How can a small helical binder hold a surface that mixes oily side chains with charged lysines? Nonpolar groups gain from being covered, while buried charges and backbone groups need partners to replace water. That is the problem posed by this conserved protein from Sulfolobus acidocaldarius. All structures and binding effects described here come from computer prediction, not experiment.

Target: MTTIKADTLKKLMDAKKLLSDGIIEEGDKIIKELAKSSPRDEYNWFICNIVDTISCDTLFVVLEDIGSNFDLSKCQNLRTIINCGIKLNINSKYFDMALDYLTAQGKKEQLEDISKNLFKLNEQPKPEIVIKIANALKKIGSTREANDLMNEACKRGIKDACASVVVGTTKWT

Starting binder, 71 residues: MSKEKEQALATLYMILIHLTMKANKLPPARKRRMTRRTERDIAIADASEDEDELRRMKDDAEARLAPLEAQ

Here is the predicted structure of the unmutated complex.
């Protein structure tokens, strides 16, 4: 049984409809208002359940606004947070936490798919983002995919990735 | 708003969230049917002042929500 008020749930549905209709600023406003007015547990539940629906810009603004009250361990769609971080070049603690939780959950195929689409989402990603994803791939046993990612990054001019190509196998950190 | 109306509406909106904002394994046609039914139920519950009707709607909605929460 949910303890969340009907009016709050209605506002969430209103925001989702606005975002789906392309009225981004009004949808974002409602989401931010819910973040400020809702009890922490209700808000964590809301964000974890709408992460696939809201825009990347709105997602990270909301995550940074609520700060330490947000608990990603309850989210099932961590891939979206990682993809948004790649797209926007956002290297925040929420990106790190989402990547760590996805890796710990053993989501090998999702992590490999993230790496395959990385440069489609962002042609010029920050080197740290690429290296973090390669390290997660290695940790989960996808060493070939990690090496492929670093080789592609090197070819695209990310010099920090070239260390593994020039001097042979290096330890990712 | 009465307690019965609040509980019926909250449960019905939670069904909509599970149908439209969360991943689920429902065939698209069934998802659309369930969404339309839930939207009609929300309109009925919102307009109702009949506490017995609202209680029945809440109980029916909870039965519908349980499998959605279980995935």
């Amino acid at each position: 049984m949910t303890t969340i008020k009907a009016d709050t749930l209605k506002k969430l549905m209103d925001a989702k409809k606005l975002l789906s209709d392309g009225i981004i600023e009004e949808g974002d406003k409602i989401i931010k208002e819910l973040a400020k007015s809702s009890p922490r547990d209700e808000y964590n539940w809301f964000i974890c359940n709408i992460v696939d629906t809201i825009s990347c810009d709105t997602l990270f603004v909301v995550l940074e606004d609520i700060g330490s009250n947000f608990d990603l361990s309850k989210c099932q769609n961590l891939r979206t947070i990682i993809n948004c971080g790649i797209k926007l070049n956002i290297n925040s603690k929420y990106f790190d936490m989402a990547l760590d939780y996805l890796t710990a959950q053993g989501k090998k195929e999702q992590l490999e798919d993230i790496s395959k689409n990385l440069f489609k989402l962002n042609e010029q990603p920050k080197p740290e983002i690429v290296i973090k994803i390669a390290n997660a791939l290695k940790k989960i046993g996808s060493t070939r995919e990690a090496n492929d990612l670093m080789n592609e990054a090197c070819k695209r001019g990310i010099k920090d990735a070239c260390a593994s190509v020039v001097v042979g196998t290096t330890k990712w950190t | 708003m009465s307690k019965e109306k609040e509980q019926a509406l909250a449960t019905l909106y939670m069904i909509l969230i599970h149908l439209t904002m969360k991943a689920n394994k429902l065939p698209p046609a069934r998802k659309r049917r369930m969404t339309r039914r839930t939207e009609r139920d929300i309109a009925i519950a919102d307009a109702s002042e009949d506490e017995d009707e609202l209680r029945r709607m809440k109980d029916d909605a909870e039965a519908r929500l349980a499998p959605l929460e279980a995935q």

Initially, the binder's first helix lays Y13, M14, I17 and M21 against a largely helical site that includes target L9, M13 and W45. Each mutant is made from the best design so far, the incumbent, and compared with it. Replacement positions always refer to the binder.

Q: What happens with T to E at position 20, E to D at 39 and I to V at 42?

A: Predicted affinity increases, and this mutant becomes the incumbent. On the second helix, previously unengaged positions find partners: D39 forms a salt bridge with target K17, and V42 rests against target K10 and M13. E20, like the threonine, only grazes the target, and binder M21 loses contacts. The new charge pair and packing plausibly help, but no replacement is isolated.

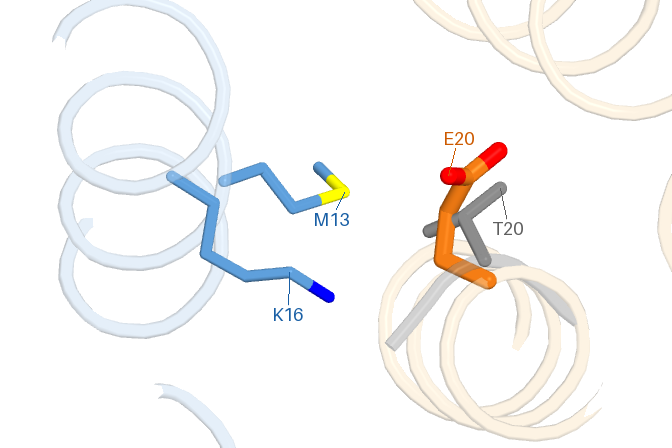
T to E at position 20 near target M13 and K16, with the old side chain gray, the new one orange and target residues blue. In every panel, a dashed line is a polar contact in that particular model; the description keeps to bonds found in a majority of the models.

Q: What about M to T at position 14, M to L at 21 and N to K at 24?

A: The calculation strongly disfavors them and cannot place the binder reliably. In the incumbent, M14 covers target L9 and W45, M21 meets target N49, and N24 hydrogen-bonds to the backbone of target D52. Threonine may cover too little, though any of the replacements could be responsible.

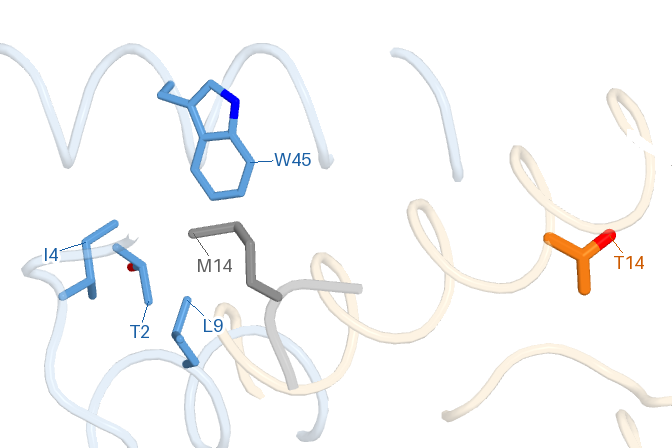
M to T at position 14, overlaid on the earlier pose, with target T2, I4, L9 and W45.

Q: How does A to S at position 10 fare?

A: Predicted affinity increases, and the serine is carried forward in a new incumbent. It keeps alanine's contact with target A6 and adds a hydrogen bond to the backbone of target I4. A hydroxyl probably satisfies this loop while adding little bulk.

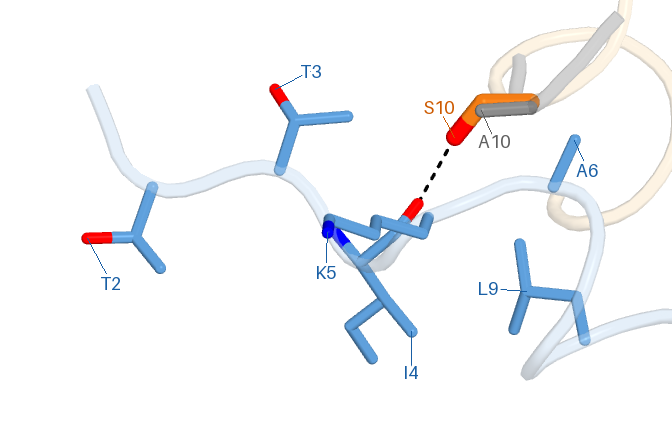
A to S at position 10, with target T2 through A6 and L9.

Q: And I to P at position 17?

A: Predicted affinity decreases sharply, and no dependable pose emerges. I17 lies against target L9 and M13. Proline offers less nonpolar reach and lacks the amide hydrogen a helix needs, so it may disturb both packing and backbone.

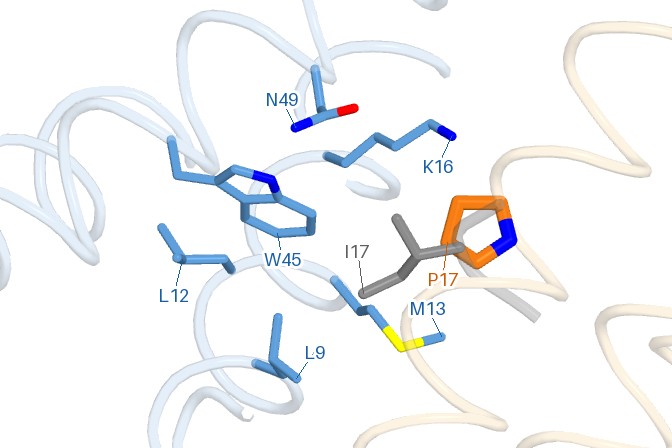
I to P at position 17, with target L9, L12, M13, K16, W45 and N49.

Q: What does S to Y at position 10 do?

A: The calculation heavily disfavors it. Tyrosine touches target I4 and L9 but gives up serine's backbone hydrogen bond and its contact with target A6. The ring seems a poor substitute for a small, well-placed hydroxyl.

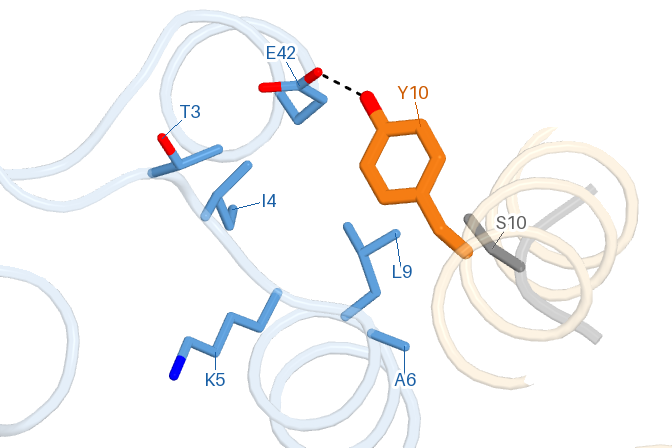
S to Y at position 10, with target T3 through A6, L9 and E42.

Q: What follows from S to A at position 10, I to F at 17 and E to L at 20?

A: Predicted affinity decreases greatly, leaving the binding arrangement uncertain. Alanine cannot make serine's hydrogen bond, and leucine cannot make the salt bridge E20 has with target K16 in the incumbent. Phenylalanine may also crowd target L9 and M13.

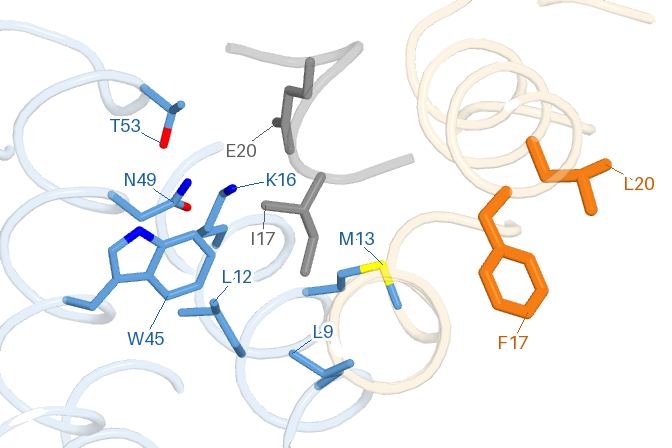
I to F at position 17 and E to L at 20, overlaid on the earlier pose, with target L9, L12, M13, K16, W45, N49 and T53.

Q: How do S to A at position 10, M to N at 21 and E to L at 51 compare?

A: The calculation disfavors this mutant. Position 10 again loses its hydrogen bond, a likely cost given the earlier single replacement. N21 trades methionine's packing against target N49 and T53 for a hydrogen bond to N49. Position 51, on the third helix, has no lasting target contact either way.

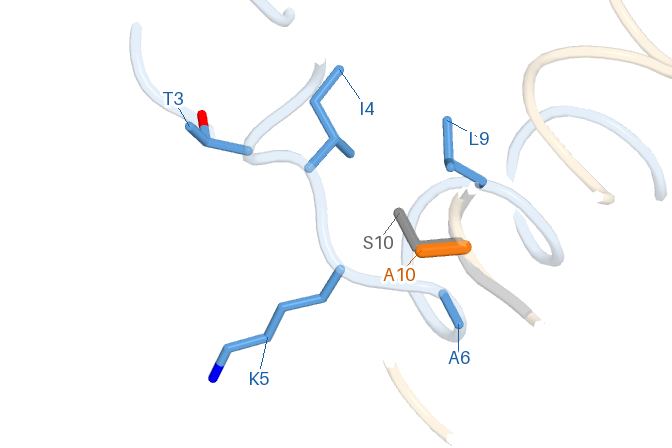
S to A at position 10, with target T3 through A6 and L9.

Q: What is the effect of D to P at position 39?

A: Predicted affinity decreases steeply. The salt bridge to target K17 disappears, as do binder V42's contacts with target K10 and M13. Proline removes the charge and may also distort the second helix.

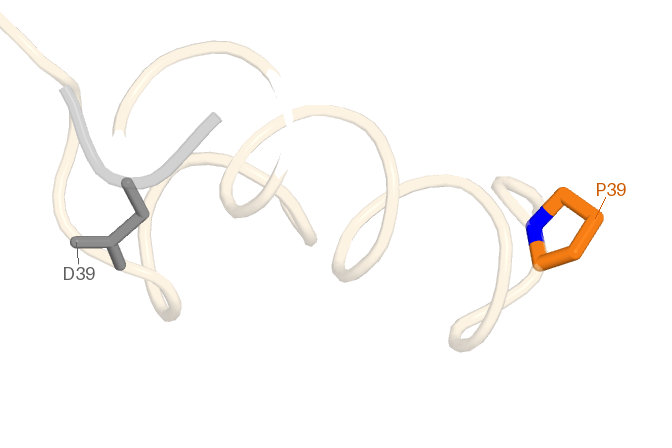
D to P at position 39, with the old binder overlaid on the new pose and no target residue near enough to draw.

Q: What about S to V at position 10, Y to W at 13 and M to F at 14?

A: The mutant is strongly disfavored by the calculation, which settles on no trustworthy pose. In the incumbent, Y13 spans target A6, L9, K10 and M13, while M14 fits against target I4, L9 and W45. Larger rings may not fit there, and valine lacks serine's hydroxyl.

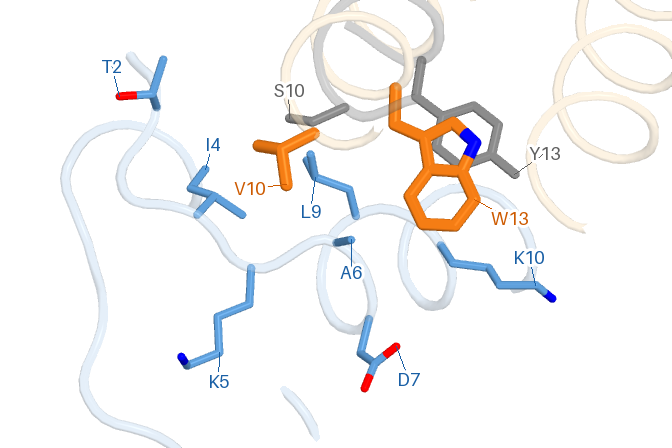
Y to W at position 13 and S to V at 10, with target T2, I4 through D7, L9 and K10.

Q: How does E to D at position 20 turn out?

A: Predicted affinity decreases markedly, and the binder's placement becomes unreliable. Aspartate keeps the charge but is one carbon shorter. It may pair less comfortably with target K16, and it is generally less suited to helices.

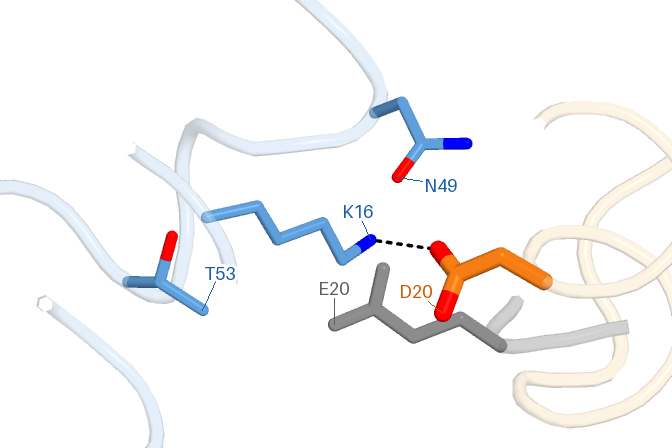
E to D at position 20, with target K16, N49 and T53.

Q: And L to F at position 9, H to V at 18 and E to D at 20?

A: The calculation disfavors this combination by a wide margin. The pose shifts: D20 does bridge to target K16, and V18 meets target W45, F46 and N49, where histidine only brushed W45. However, binder positions 6, 9 and 10 all lose hold of target A6, suggesting that gains farther along the helix cost it its anchorage near the start.

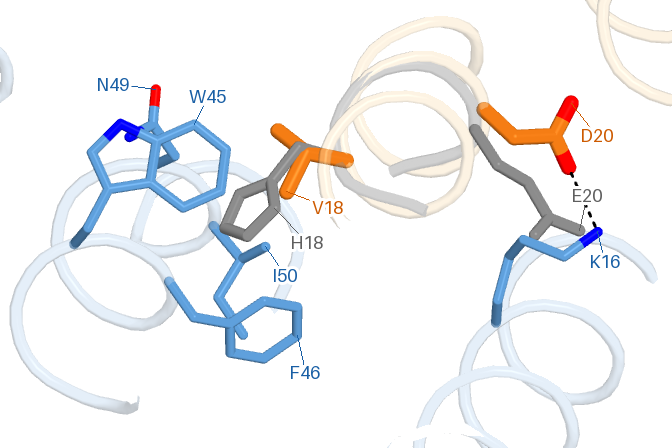
H to V at position 18 and E to D at 20, with the old binder overlaid on the new pose, beside target K16, W45, F46, N49 and I50.

Q: What comes of S to M at position 10?

A: There is a large decrease in predicted affinity. Methionine still touches target A6, but the hydrogen bond to target I4 goes, and binder Y13 parts from target M13. As with tyrosine, extra bulk probably compounds the lost bond.

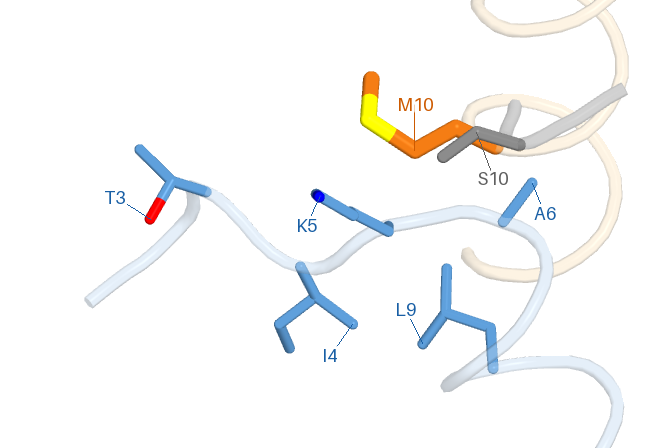
S to M at position 10, with target T3 through A6 and L9.

Q: How about M to V at position 14, M to H at 21 and N to S at 24?

A: The calculation strongly disfavors the set. V14 keeps target L9 but loses I4 and W45. H21 keeps target N49 but loses T53, which S24 scarcely reaches. The E20 salt bridge also breaks. Shorter side chains seem to thin the interface, though their separate effects are unknown.

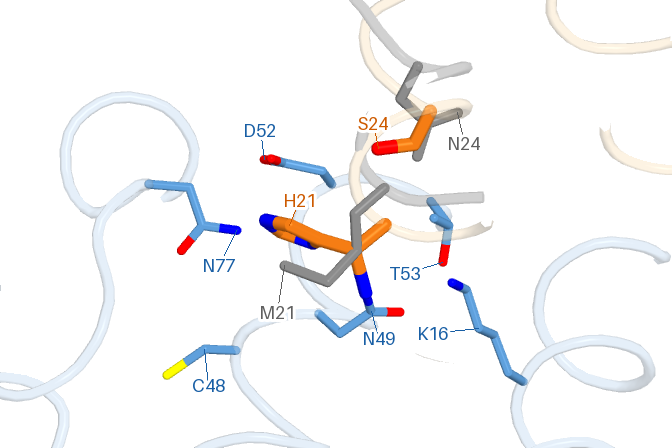
M to H at position 21 and N to S at 24, with target K16, C48, N49, D52, T53 and N77.

Q: What happens with E to P at position 6, E to D at 20 and N to F at 24?

A: Predicted affinity decreases sharply, without a credible pose. Proline cannot supply glutamate's side-chain hydrogen bonding near the backbone of target A6, and phenylalanine adds bulk beside target T53. D20 is already heavily disfavored alone, so these other replacements cannot be judged.

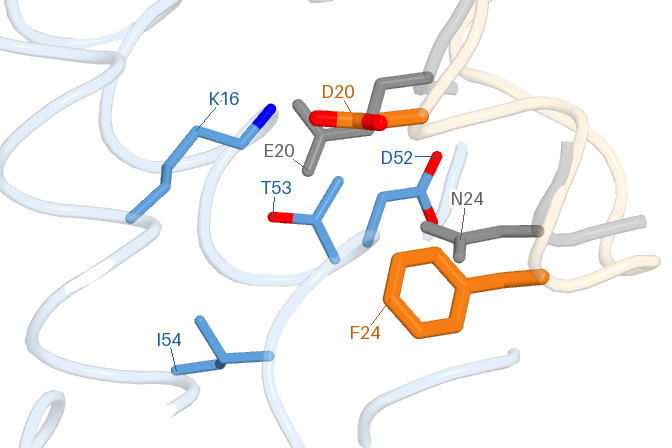
N to F at position 24 and E to D at 20, with target K16, D52, T53 and I54.

Q: What do Y to M at position 13, I to L at 17 and E to R at 20 give?

A: They are greatly disfavored by the calculation, and the pose is unresolved. Both the tyrosine ring and the isoleucine over target L9 and M13 are replaced, while arginine brings a positive charge that could repel target K16.

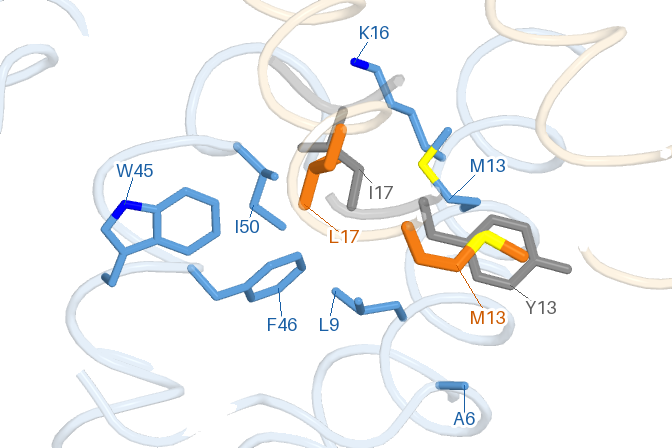
I to L at position 17 and Y to M at 13, with target A6, L9, M13, K16, W45, F46 and I50.

Q: And S to A at position 10, I to L at 17 and V to I at 42?

A: Predicted affinity decreases substantially. L17 retains target L9 and M13 and adds F46, but the serine hydrogen bond is gone, I42 loses target K10, and binder M14 leaves target W45. Even similar nonpolar shapes may pack differently, though the blame cannot be divided.

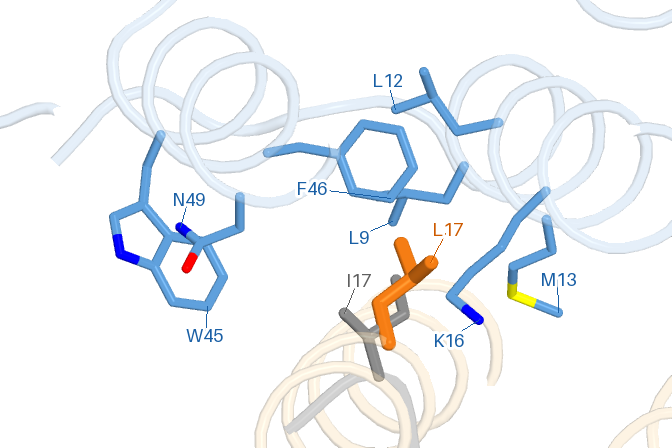
I to L at position 17, with target L9, L12, M13, K16, W45, F46 and N49.

Q: What does D to N at position 39 do?

A: The calculation strongly disfavors it. Asparagine is about aspartate's size but neutral, and its position loses the salt bridge to target K17 while contacts on the first helix rearrange. Together with proline, this suggests that the charge matters.

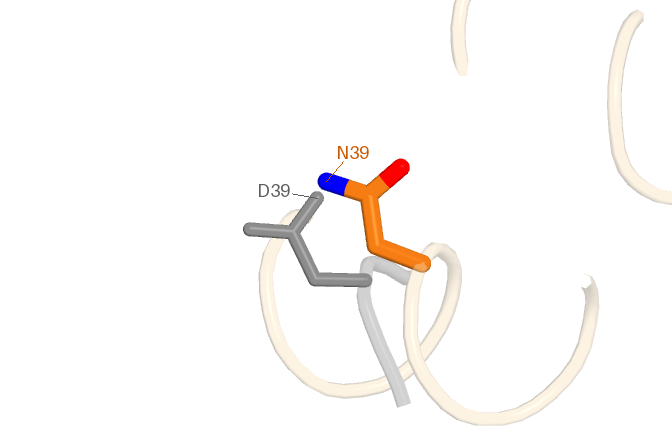
D to N at position 39, with the old binder overlaid on the new pose and no target residue near enough to draw.

The best design overall carries S10, E20, D39 and V42. Its predicted affinity is far higher than the starting binder's, and its interface is modelled with confidence.

Final binder: MSKEKEQALSTLYMILIHLEMKANKLPPARKRRMTRRTDRDVAIADASEDEDELRRMKDDAEARLAPLEAQ

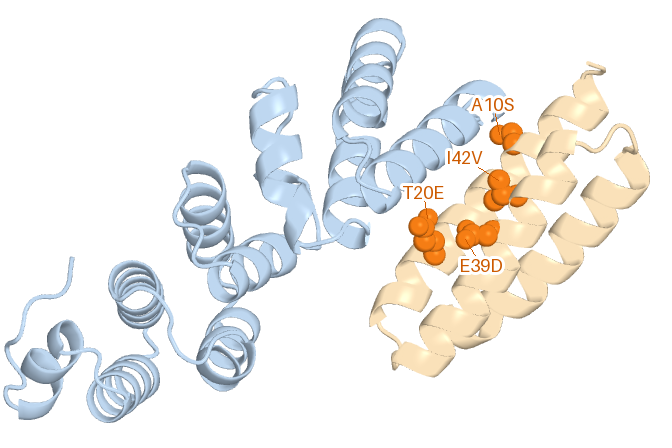
The final complex, with the target pale blue, the binder pale orange and side chains that differ from the start as orange spheres.

For this target, the predictions favor a nonpolar center with precisely placed polar groups around it. Binder Y13, M14, I17 and V42 together cover target L9, M13 and W45, while binder M21 and N24 extend to target T53. Most of these positions are varied only in combination, so their individual needs are less certain.

Beside the target's loop, position 10 does best as a small hydrogen-bonding serine, with binder E6 bonding to the backbone of target A6 nearby. Acids answer the lysines: binder E20 pairs with target K16, D39 with target K17, and the untested D46 with target K10. The predictions argue against bulk at position 10, shortening the acid at 20, neutralizing 39, and putting proline at 17 or 39.